The target is pleckstrin homology domain-containing family J member 1 from Parasitengona, or possibly one domain of it. Its site is a largely hydrophobic surface formed by helices near both ends of the chain, the strands between them and a C-terminal loop.

Target sequence: MKLNEREISDFSTGAGDKEGKIYHKTCTHGSFNHSFKERWFKLKGNLLFYYKVNEYGGINSKEPIGFYLLEDFSIQFENDASFLFAFSITFDTEPDKKHIFGCRNQQNCDEWISILQVASYQKLKSDLFDLQLKIIEKTGSNPLLGTMFFTN

Starting sequence of the 94-residue minibinder: QSFFFYFDFKKDKLYDLEGRPFLKDDPELFLYILINLYEMVQLLKKFIKDPLDGNEDKEVVEGKNFVILYDKKTKKIYIKNKKTGKVFTIDKSQ

This is the structural model for those sequences.
Amino acid sequence: MKLNEREISDFSTGAGDKEGKIYHKTCTHGSFNHSFKERWFKLKGNLLFYYKVNEYGGINSKEPIGFYLLEDFSIQFENDASFLFAFSITFDTEPDKKHIFGCRNQQNCDEWISILQVASYQKLKSDLFDLQLKIIEKTGSNPLLGTMFFTN
Amino acid sequence: QSFFFYFDFKKDKLYDLEGRPFLKDDPELFLYILINLYEMVQLLKKFIKDPLDGNEDKEVVEGKNFVILYDKKTKKIYIKNKKTGKVFTIDKSQ
Repeated sequence: MKLNEREISDFSTGAGDKEGKIYHKTCTHGSFNHSFKERWFKLKGNLLFYYKVNEYGGINSKEPIGFYLLEDFSIQFENDASFLFAFSITFDTEPDKKHIFGCRNQQNCDEWISILQVASYQKLKSDLFDLQLKIIEKTGSNPLLGTMFFTN
Repeated sequence: QSFFFYFDFKKDKLYDLEGRPFLKDDPELFLYILINLYEMVQLLKKFIKDPLDGNEDKEVVEGKNFVILYDKKTKKIYIKNKKTGKVFTIDKSQ
């Protein structure tokens, strides 16, 4: 495997930009919904990893179940019978499939929505550009000019 | 496989070090780009947070996939890919 399962799993280890337990289910239009399952979610850039939560509340950070690539998606608040505070993600490639996340309180829900809404390749590029400007200001040198990154 | 990648903000295109453009339609390549972009962002954040005003003439800032070597006397910044061993210098930015 070129960019393989091991490399992606290795990347998923360590601290994320935000992480925590959220209840998750998928809902497909015109079908019965599955039950919510509690997962550990970890956001690193625009990759949202999710992990199995064992019966003791722990996770194996080296074995993500999978990840979502946060590109071409929409996010919105949801009303759900199981959770007062819920949001959903819908990917443009699967418009009939809704990912519903149940949060324990409003703050938890708002925090997740805020960080997920801006997660993108464009955000990563913008962050890198802003850091280049700061380094130029401090050192007089651009660590990325002309060889690795960015002419703007 | 590139040691680093190049992005032109005016053209909104990614290039590897051989000057080949990256395309979002290649998922494996796009994931590779995203992972390395994220790691470079984290490395530069660490470089800024670690004081550039230390007493030593040379600074080393370690990241997961890359390392920065900074020479305070010459103002030269070297970035090394830890997996490939490739190193480059940016010395004409002033």

Helix 3 of the binder runs across the site, from the target's Leu3 and Phe11, past Tyr121 and Leu128, to Ile135. All structures and all changes in binding described here are computed, and none has been checked by measurement. Each mutant is built on and compared with the reference, the best design so far.

The binder bearing K10V is predicted to stick to the target about as well as the reference. Neither lysine nor valine at this helix 1 position makes steady contact, which probably explains the tolerance. The pose shifts, and the binder's Ile79 and Ile90 lose the target's Pro143 and Leu145, respectively. The mutation is not kept.

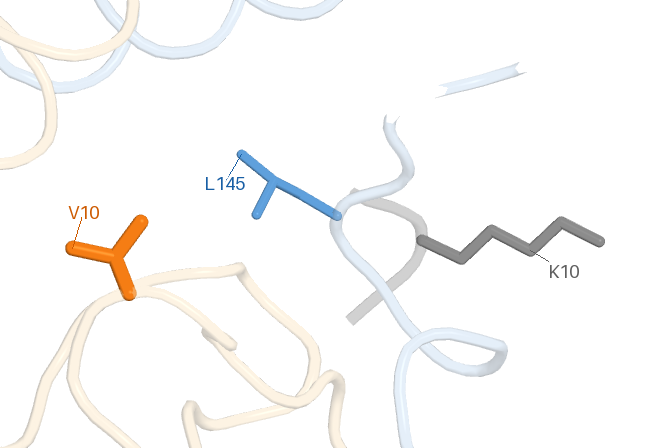
K10V near the target's Leu145, with the old binder laid onto the new pose (old side chain gray, new one orange, target residues blue). Only one of the repeated predictions is pictured each time, with dashes for its possible hydrogen bonds; a bond that most other predictions lack is treated as absent in the text.

In the modelled complex, the L31W/V41M/K75N mutant binds less favorably than the reference. In helix 3, Trp31 keeps the leucine's contacts with the target's Leu47 and Phe67 and adds Leu3 and Leu69, while Met41 trades the target's Leu128 for Leu124. Asn75 hydrogen-bonds to the backbone of the target's Thr139, replacing a backbone bond to Ser141. The binder shifts, and its Phe30, Tyr38 and Leu44 each lose some packing, so the bulkier side chains may be displacing the helix.

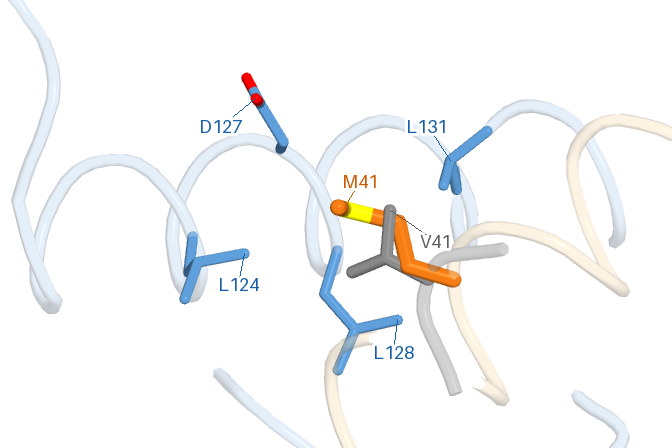
V41M with the target's Leu124, Asp127, Leu128 and Leu131.

In the K10V/L44H/K45L mutant, the binder's predicted hold on the target is far weaker, and no reliable pose emerges. K10V is harmless alone, so suspicion falls on helix 3, where Leu44 normally rests against the target's Leu128, Leu131 and Ile135, and Lys45 against Leu131. A polar histidine plausibly suits that greasy patch poorly, though K45L may contribute.

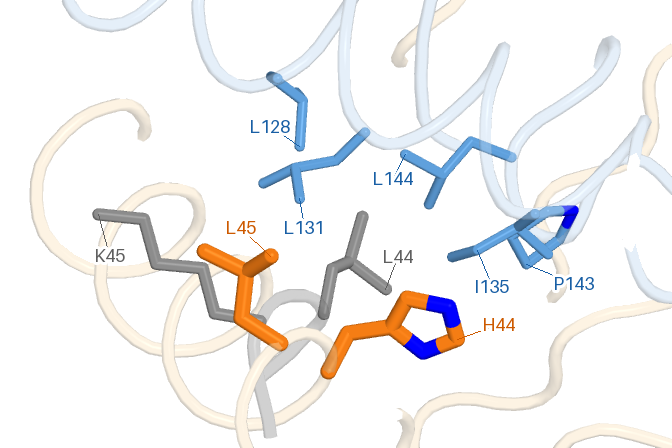
L44H/K45L laid onto the earlier pose, beside the target's Leu128, Leu131, Ile135, Pro143 and Leu144.

For binding to the target, F5L/F9M/I77V is computed to be roughly neutral. Leu5 gives up the phenylalanine's faint contact with the target's Met148 and Phe149, and Met9 loses the packing on its Lys125. In strand 3, the shorter Val77 leaves the target's Ser141 and Pro143 and only grazes Thr139. New contacts in the shifted pose, including a salt bridge from the binder's Lys83 to the target's Glu7, may compensate. The reference stands.

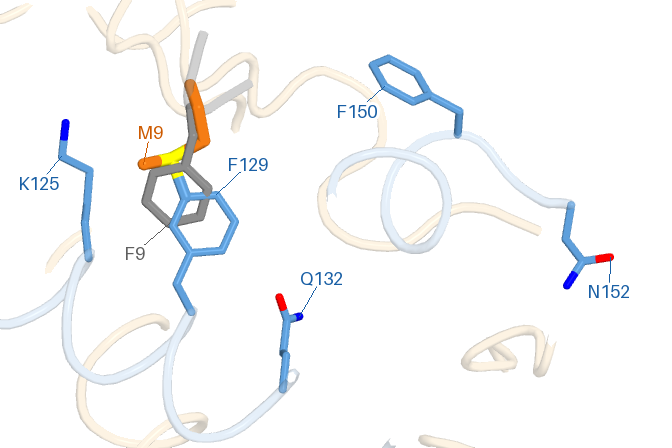
F9M with the target's Lys125, Phe129, Gln132, Phe150 and Asn152.

The binder bearing F9I/L14M/L44M is expected to stick about as well as the reference, and does not replace it. In helix 1, Ile9 loses contact with the target's Lys125, and position 14 has no steady partner before or after. Met44 covers the target's Leu128, Leu131 and Ile135 just as leucine does, suggesting that this patch accepts another flexible nonpolar side chain.

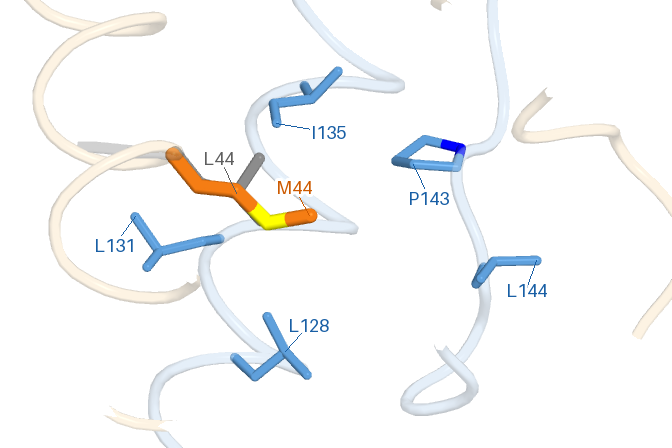
L44M with the target's Leu128, Leu131, Ile135, Pro143 and Leu144.

Modelled with the target, the I90T mutant binds more favorably than the reference. Ile90, in a binder loop, lies along the target's Asn142 to Leu145, whereas the smaller, more polar threonine touches only Ser141. Helix 3 gains packing, with Leu37 on the target's Phe149 and Met40 on its Leu128, and the binder's Leu52 reaches the target's Ile135. Less bulk against the target's loop may let the helix seat better. This mutant becomes the reference.

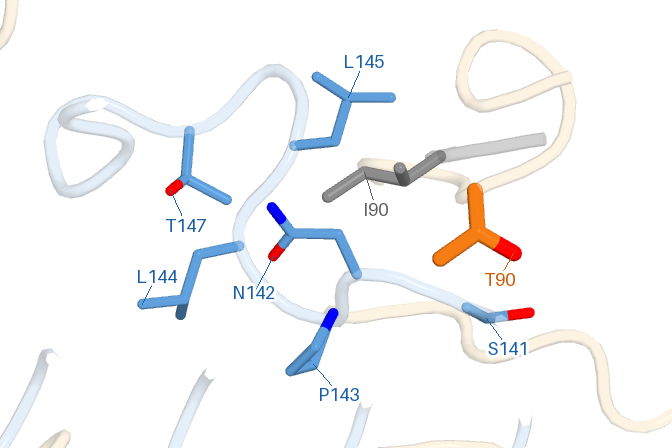
I90T with the target's Ser141 to Leu145 and Thr147.

With Y38Q/K64E/I77M, the binder's computed hold is far weaker. Tyr38 of helix 3 sits among the target's Phe11, Asp17, Lys44, Gly45 and Leu124 and hydrogen-bonds to Asp17, but glutamine retains only Phe11 and Leu124. Glu64 replaces a hydrogen bond to the backbone of the target's Asp10 with a like charge beside that residue. Met77 keeps the target's Pro143 but loses Thr139 and Ser141. Both the lost ring and the repulsion are plausible causes.

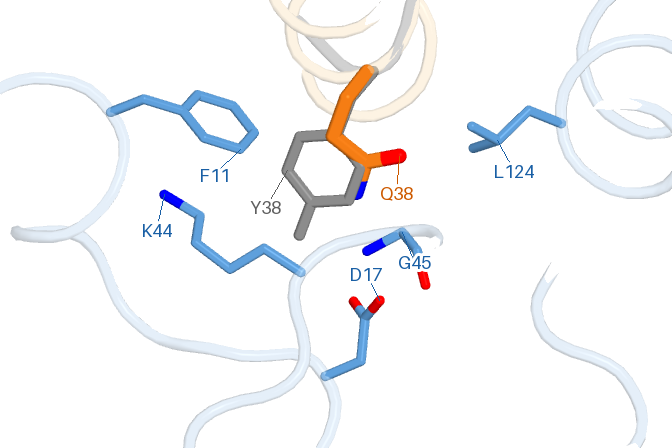
Y38Q with the target's Phe11, Asp17, Lys44, Gly45 and Leu124.

Y6F/K10Q/L52M is predicted to be beneficial for binding. Phe6, in a binder loop, packs against the target's Tyr68, where tyrosine has no steady partner, and position 10 stays free. Met52 keeps the target's Lys138 but loses Ile135 and Thr139. As the pose shifts, the binder's Ile33 meets the target's Met148 and its Phe47 forms a backbone hydrogen bond to Lys138, although binder Leu37 leaves the target's Leu124 and Leu128. These mixed changes single out no cause, and all three mutations enter the reference.

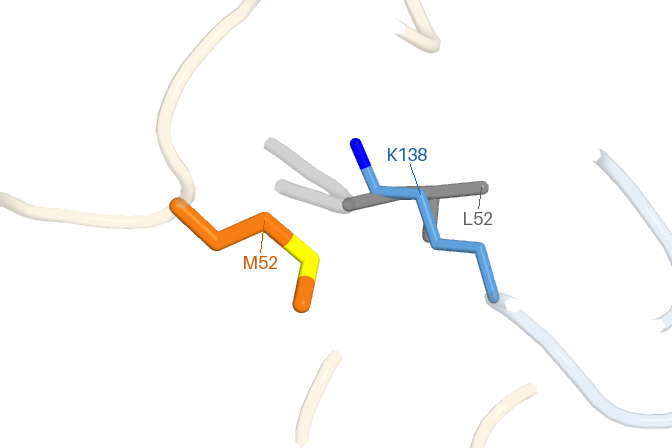
L52M and the target's Lys138, with the old binder laid onto the new pose.

The binder bearing F4Y/F30M/Y38V is predicted to stick less well than the reference. Tyr4 gains contact with the target's Phe149 and Thr151, but helix 3 gives up two aromatic rings. Met30 loses the phenylalanine's packing on the target's Leu69 and Tyr121. Val38 keeps most of the tyrosine's neighbors but cannot hydrogen-bond to the target's Asp17. These losses seem to outweigh the gain near the binder's N-terminus.

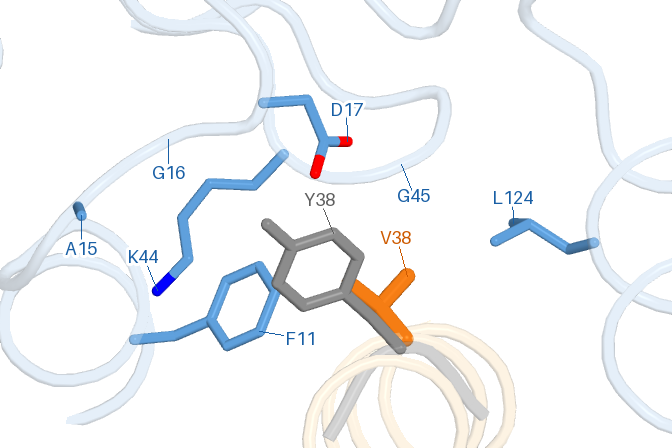
Y38V with the target's Phe11, Ala15 to Asp17, Lys44, Gly45 and Leu124.

In the computed complex, the F9E/L37K/E59R mutant binds more favorably and becomes the reference. Position 9 has no steady contact before or after, and Arg59 drops the glutamate's faint contact with the target's Lys138. In helix 3, Lys37 keeps the leucine's packing on the target's Tyr121, Met148 and Phe149, adds Leu124 and Leu128, and hydrogen-bonds to Tyr121 and the Met148 backbone. Lysine can lay its long carbon chain on a nonpolar surface while its amine finds polar partners. That makes L37K the likeliest source of the gain, though it is not tested alone.

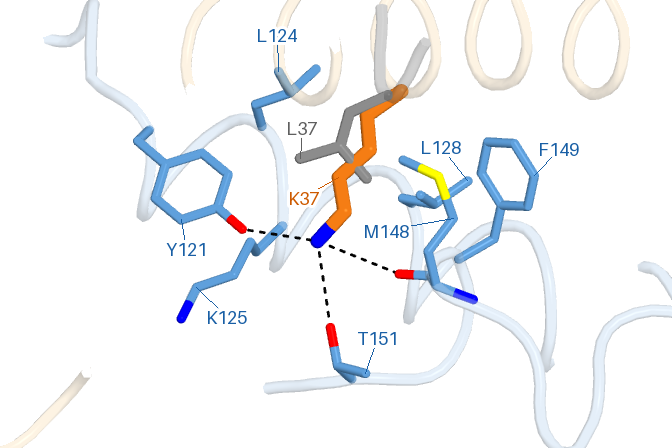
L37K with the target's Tyr121, Leu124, Lys125, Leu128, Met148, Phe149 and Thr151.

In the I35N/F47Y/F88V mutant, the predicted hold is far weaker, with no dependable pose. In the reference, Ile35 packs on the target's Leu3 and Phe11, Phe47 on its Ile135, Lys138 and Thr139, and Phe88 of strand 4 on its Pro143, Leu144, Thr147 and Phe149. Making the first two more polar and shrinking the third probably disturbs several hydrophobic contacts at once, and their shares cannot be separated.

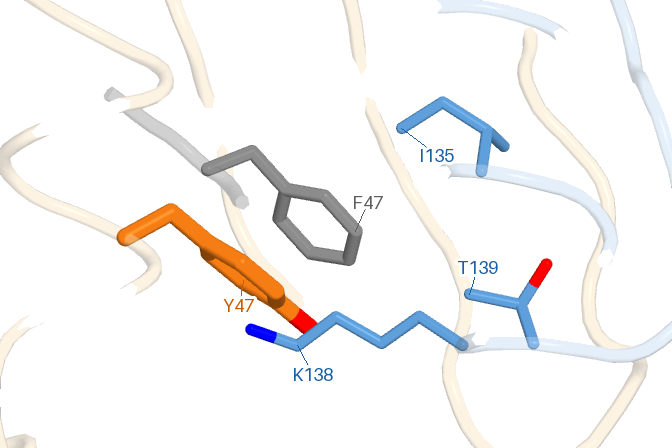
F47Y laid onto the earlier pose, beside the target's Ile135, Lys138 and Thr139.

I77L is computed to be about neutral for binding and is not kept. Leucine rests on the target's Pro143 just as isoleucine does, so the exact branching of this strand 3 side chain seems to matter little.

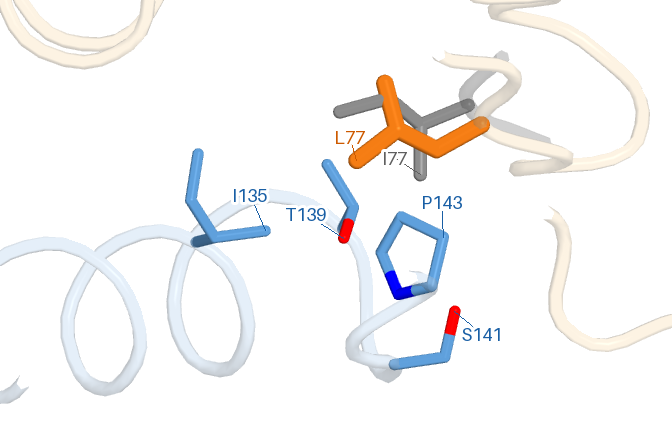
I77L with the target's Ile135, Thr139, Ser141 and Pro143.

The binder bearing K37D/Y38R/K75D is expected to stick far less well than the reference, and the model finds no convincing pose. Aspartate lacks both the long chain and the donor group that Lys37 presents to the target's Tyr121 and Met148. Arg38 could in principle pair with the target's Asp17, but would bring positive charge near its Lys44. Since the binder's Lys75 only brushes the target's Thr139, the helix 3 mutations are the likelier causes.

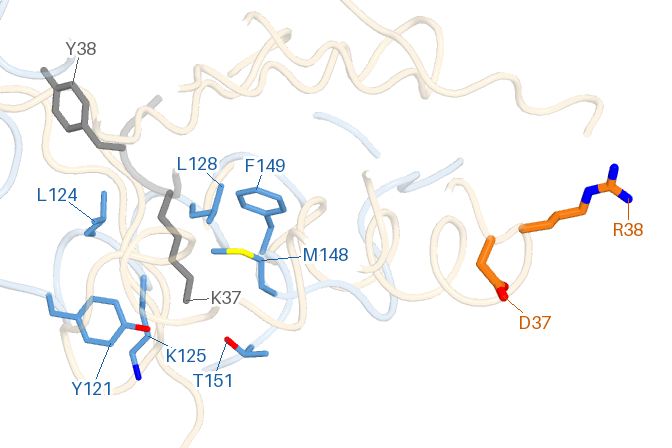
K37D/Y38R laid onto the earlier pose, with the target's Tyr121, Leu124, Lys125, Leu128, Met148, Phe149 and Thr151.

In the modelled complex, the G19S/K37G/Y38L mutant binds far less favorably. Loop position 19 has no steady contact either way. Gly37 loses the lysine's hydrogen bonds, only skims the target's Leu124, Leu128 and Phe149, and may also loosen the helix. Leu38 keeps the target's Phe11, Gly45 and Leu124 but loses Lys44 and the bond to Asp17. Hydrophobic bulk alone seems an incomplete substitute for tyrosine, although K37G clouds the comparison.

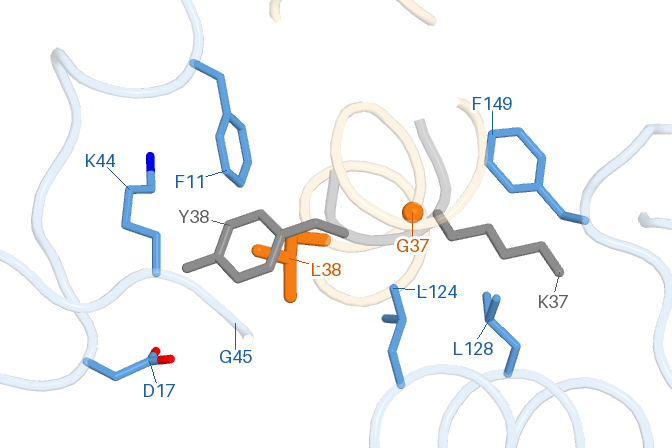
K37G/Y38L with the target's Phe11, Asp17, Lys44, Gly45, Leu124, Leu128 and Phe149.

With F30L/L34S/M40P, all in helix 3, the binder's predicted hold is far weaker. Leu30 keeps the target's Tyr121 but trades Leu69 for Glu71. Ser34 hydrogen-bonds to the target's Asn46 but gives up the leucine's packing there and on Tyr121. Pro40 loses the methionine's contacts with the target's Leu128, Leu144 and Phe149, and proline tends to kink a helix. The pose shifts, and the binder's Lys37 loses its bond to the backbone of the target's Met148.

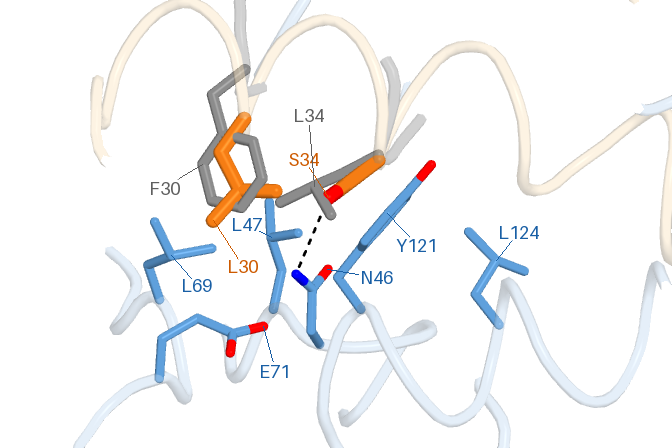
F30L/L34S with the target's Asn46, Leu47, Leu69, Glu71, Tyr121 and Leu124.

The best design overall carries Y6F/F9E/K10Q/L37K/L52M/E59R/I90T. It is predicted to bind far better than the starting design, with a confidently modelled interface.

Final sequence: QSFFFFFDEQKDKLYDLEGRPFLKDDPELFLYILINKYEMVQLLKKFIKDPMDGNEDKRVVEGKNFVILYDKKTKKIYIKNKKTGKVFTTDKSQ

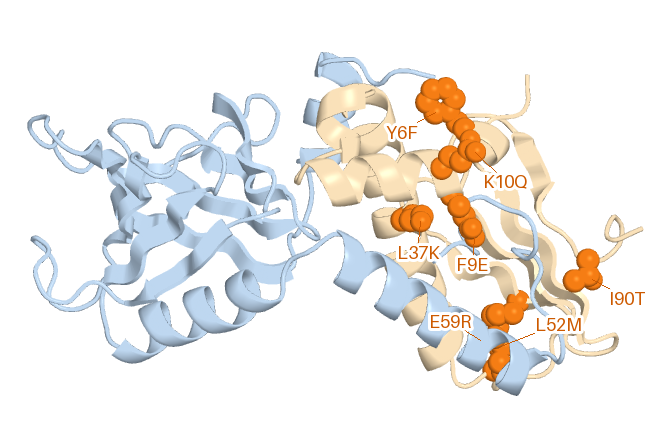
The whole final complex, with the target pale blue, the binder pale orange and side chains that differ from the start as orange spheres.

Against this target, the predictions favor an unbroken helix 3 with a hydrophobic face. Binder Phe30, Leu31, Leu34 and Ile35 cover the region around the target's Leu3, Phe11, Leu47, Leu69 and Tyr121, while binder Met40, Val41, Leu44, Phe47 and Ile48 follow the target's helix from Leu128 to Lys138. In the middle, the favored side chains both pack and hydrogen-bond: lysine at 37 for the target's Tyr121 and Met148, and tyrosine at 38 for its Phe11 and Asp17. Beside the target's Pro143 loop, the models favor threonine over isoleucine at binder position 90, with Phe88 retained and isoleucine or leucine at 77. Binder positions 9 and 10 tolerate varied side chains.

The predictions argue against replacing the binder's Tyr38, shortening Lys37, putting proline in helix 3, adding bulk at 31 and 41, placing polar residues at 34, 35 or 44, and setting an acid at 64 beside the target's Asp10. Each of these warnings comes from mutants with several mutations, so the part played by any one remains an inference.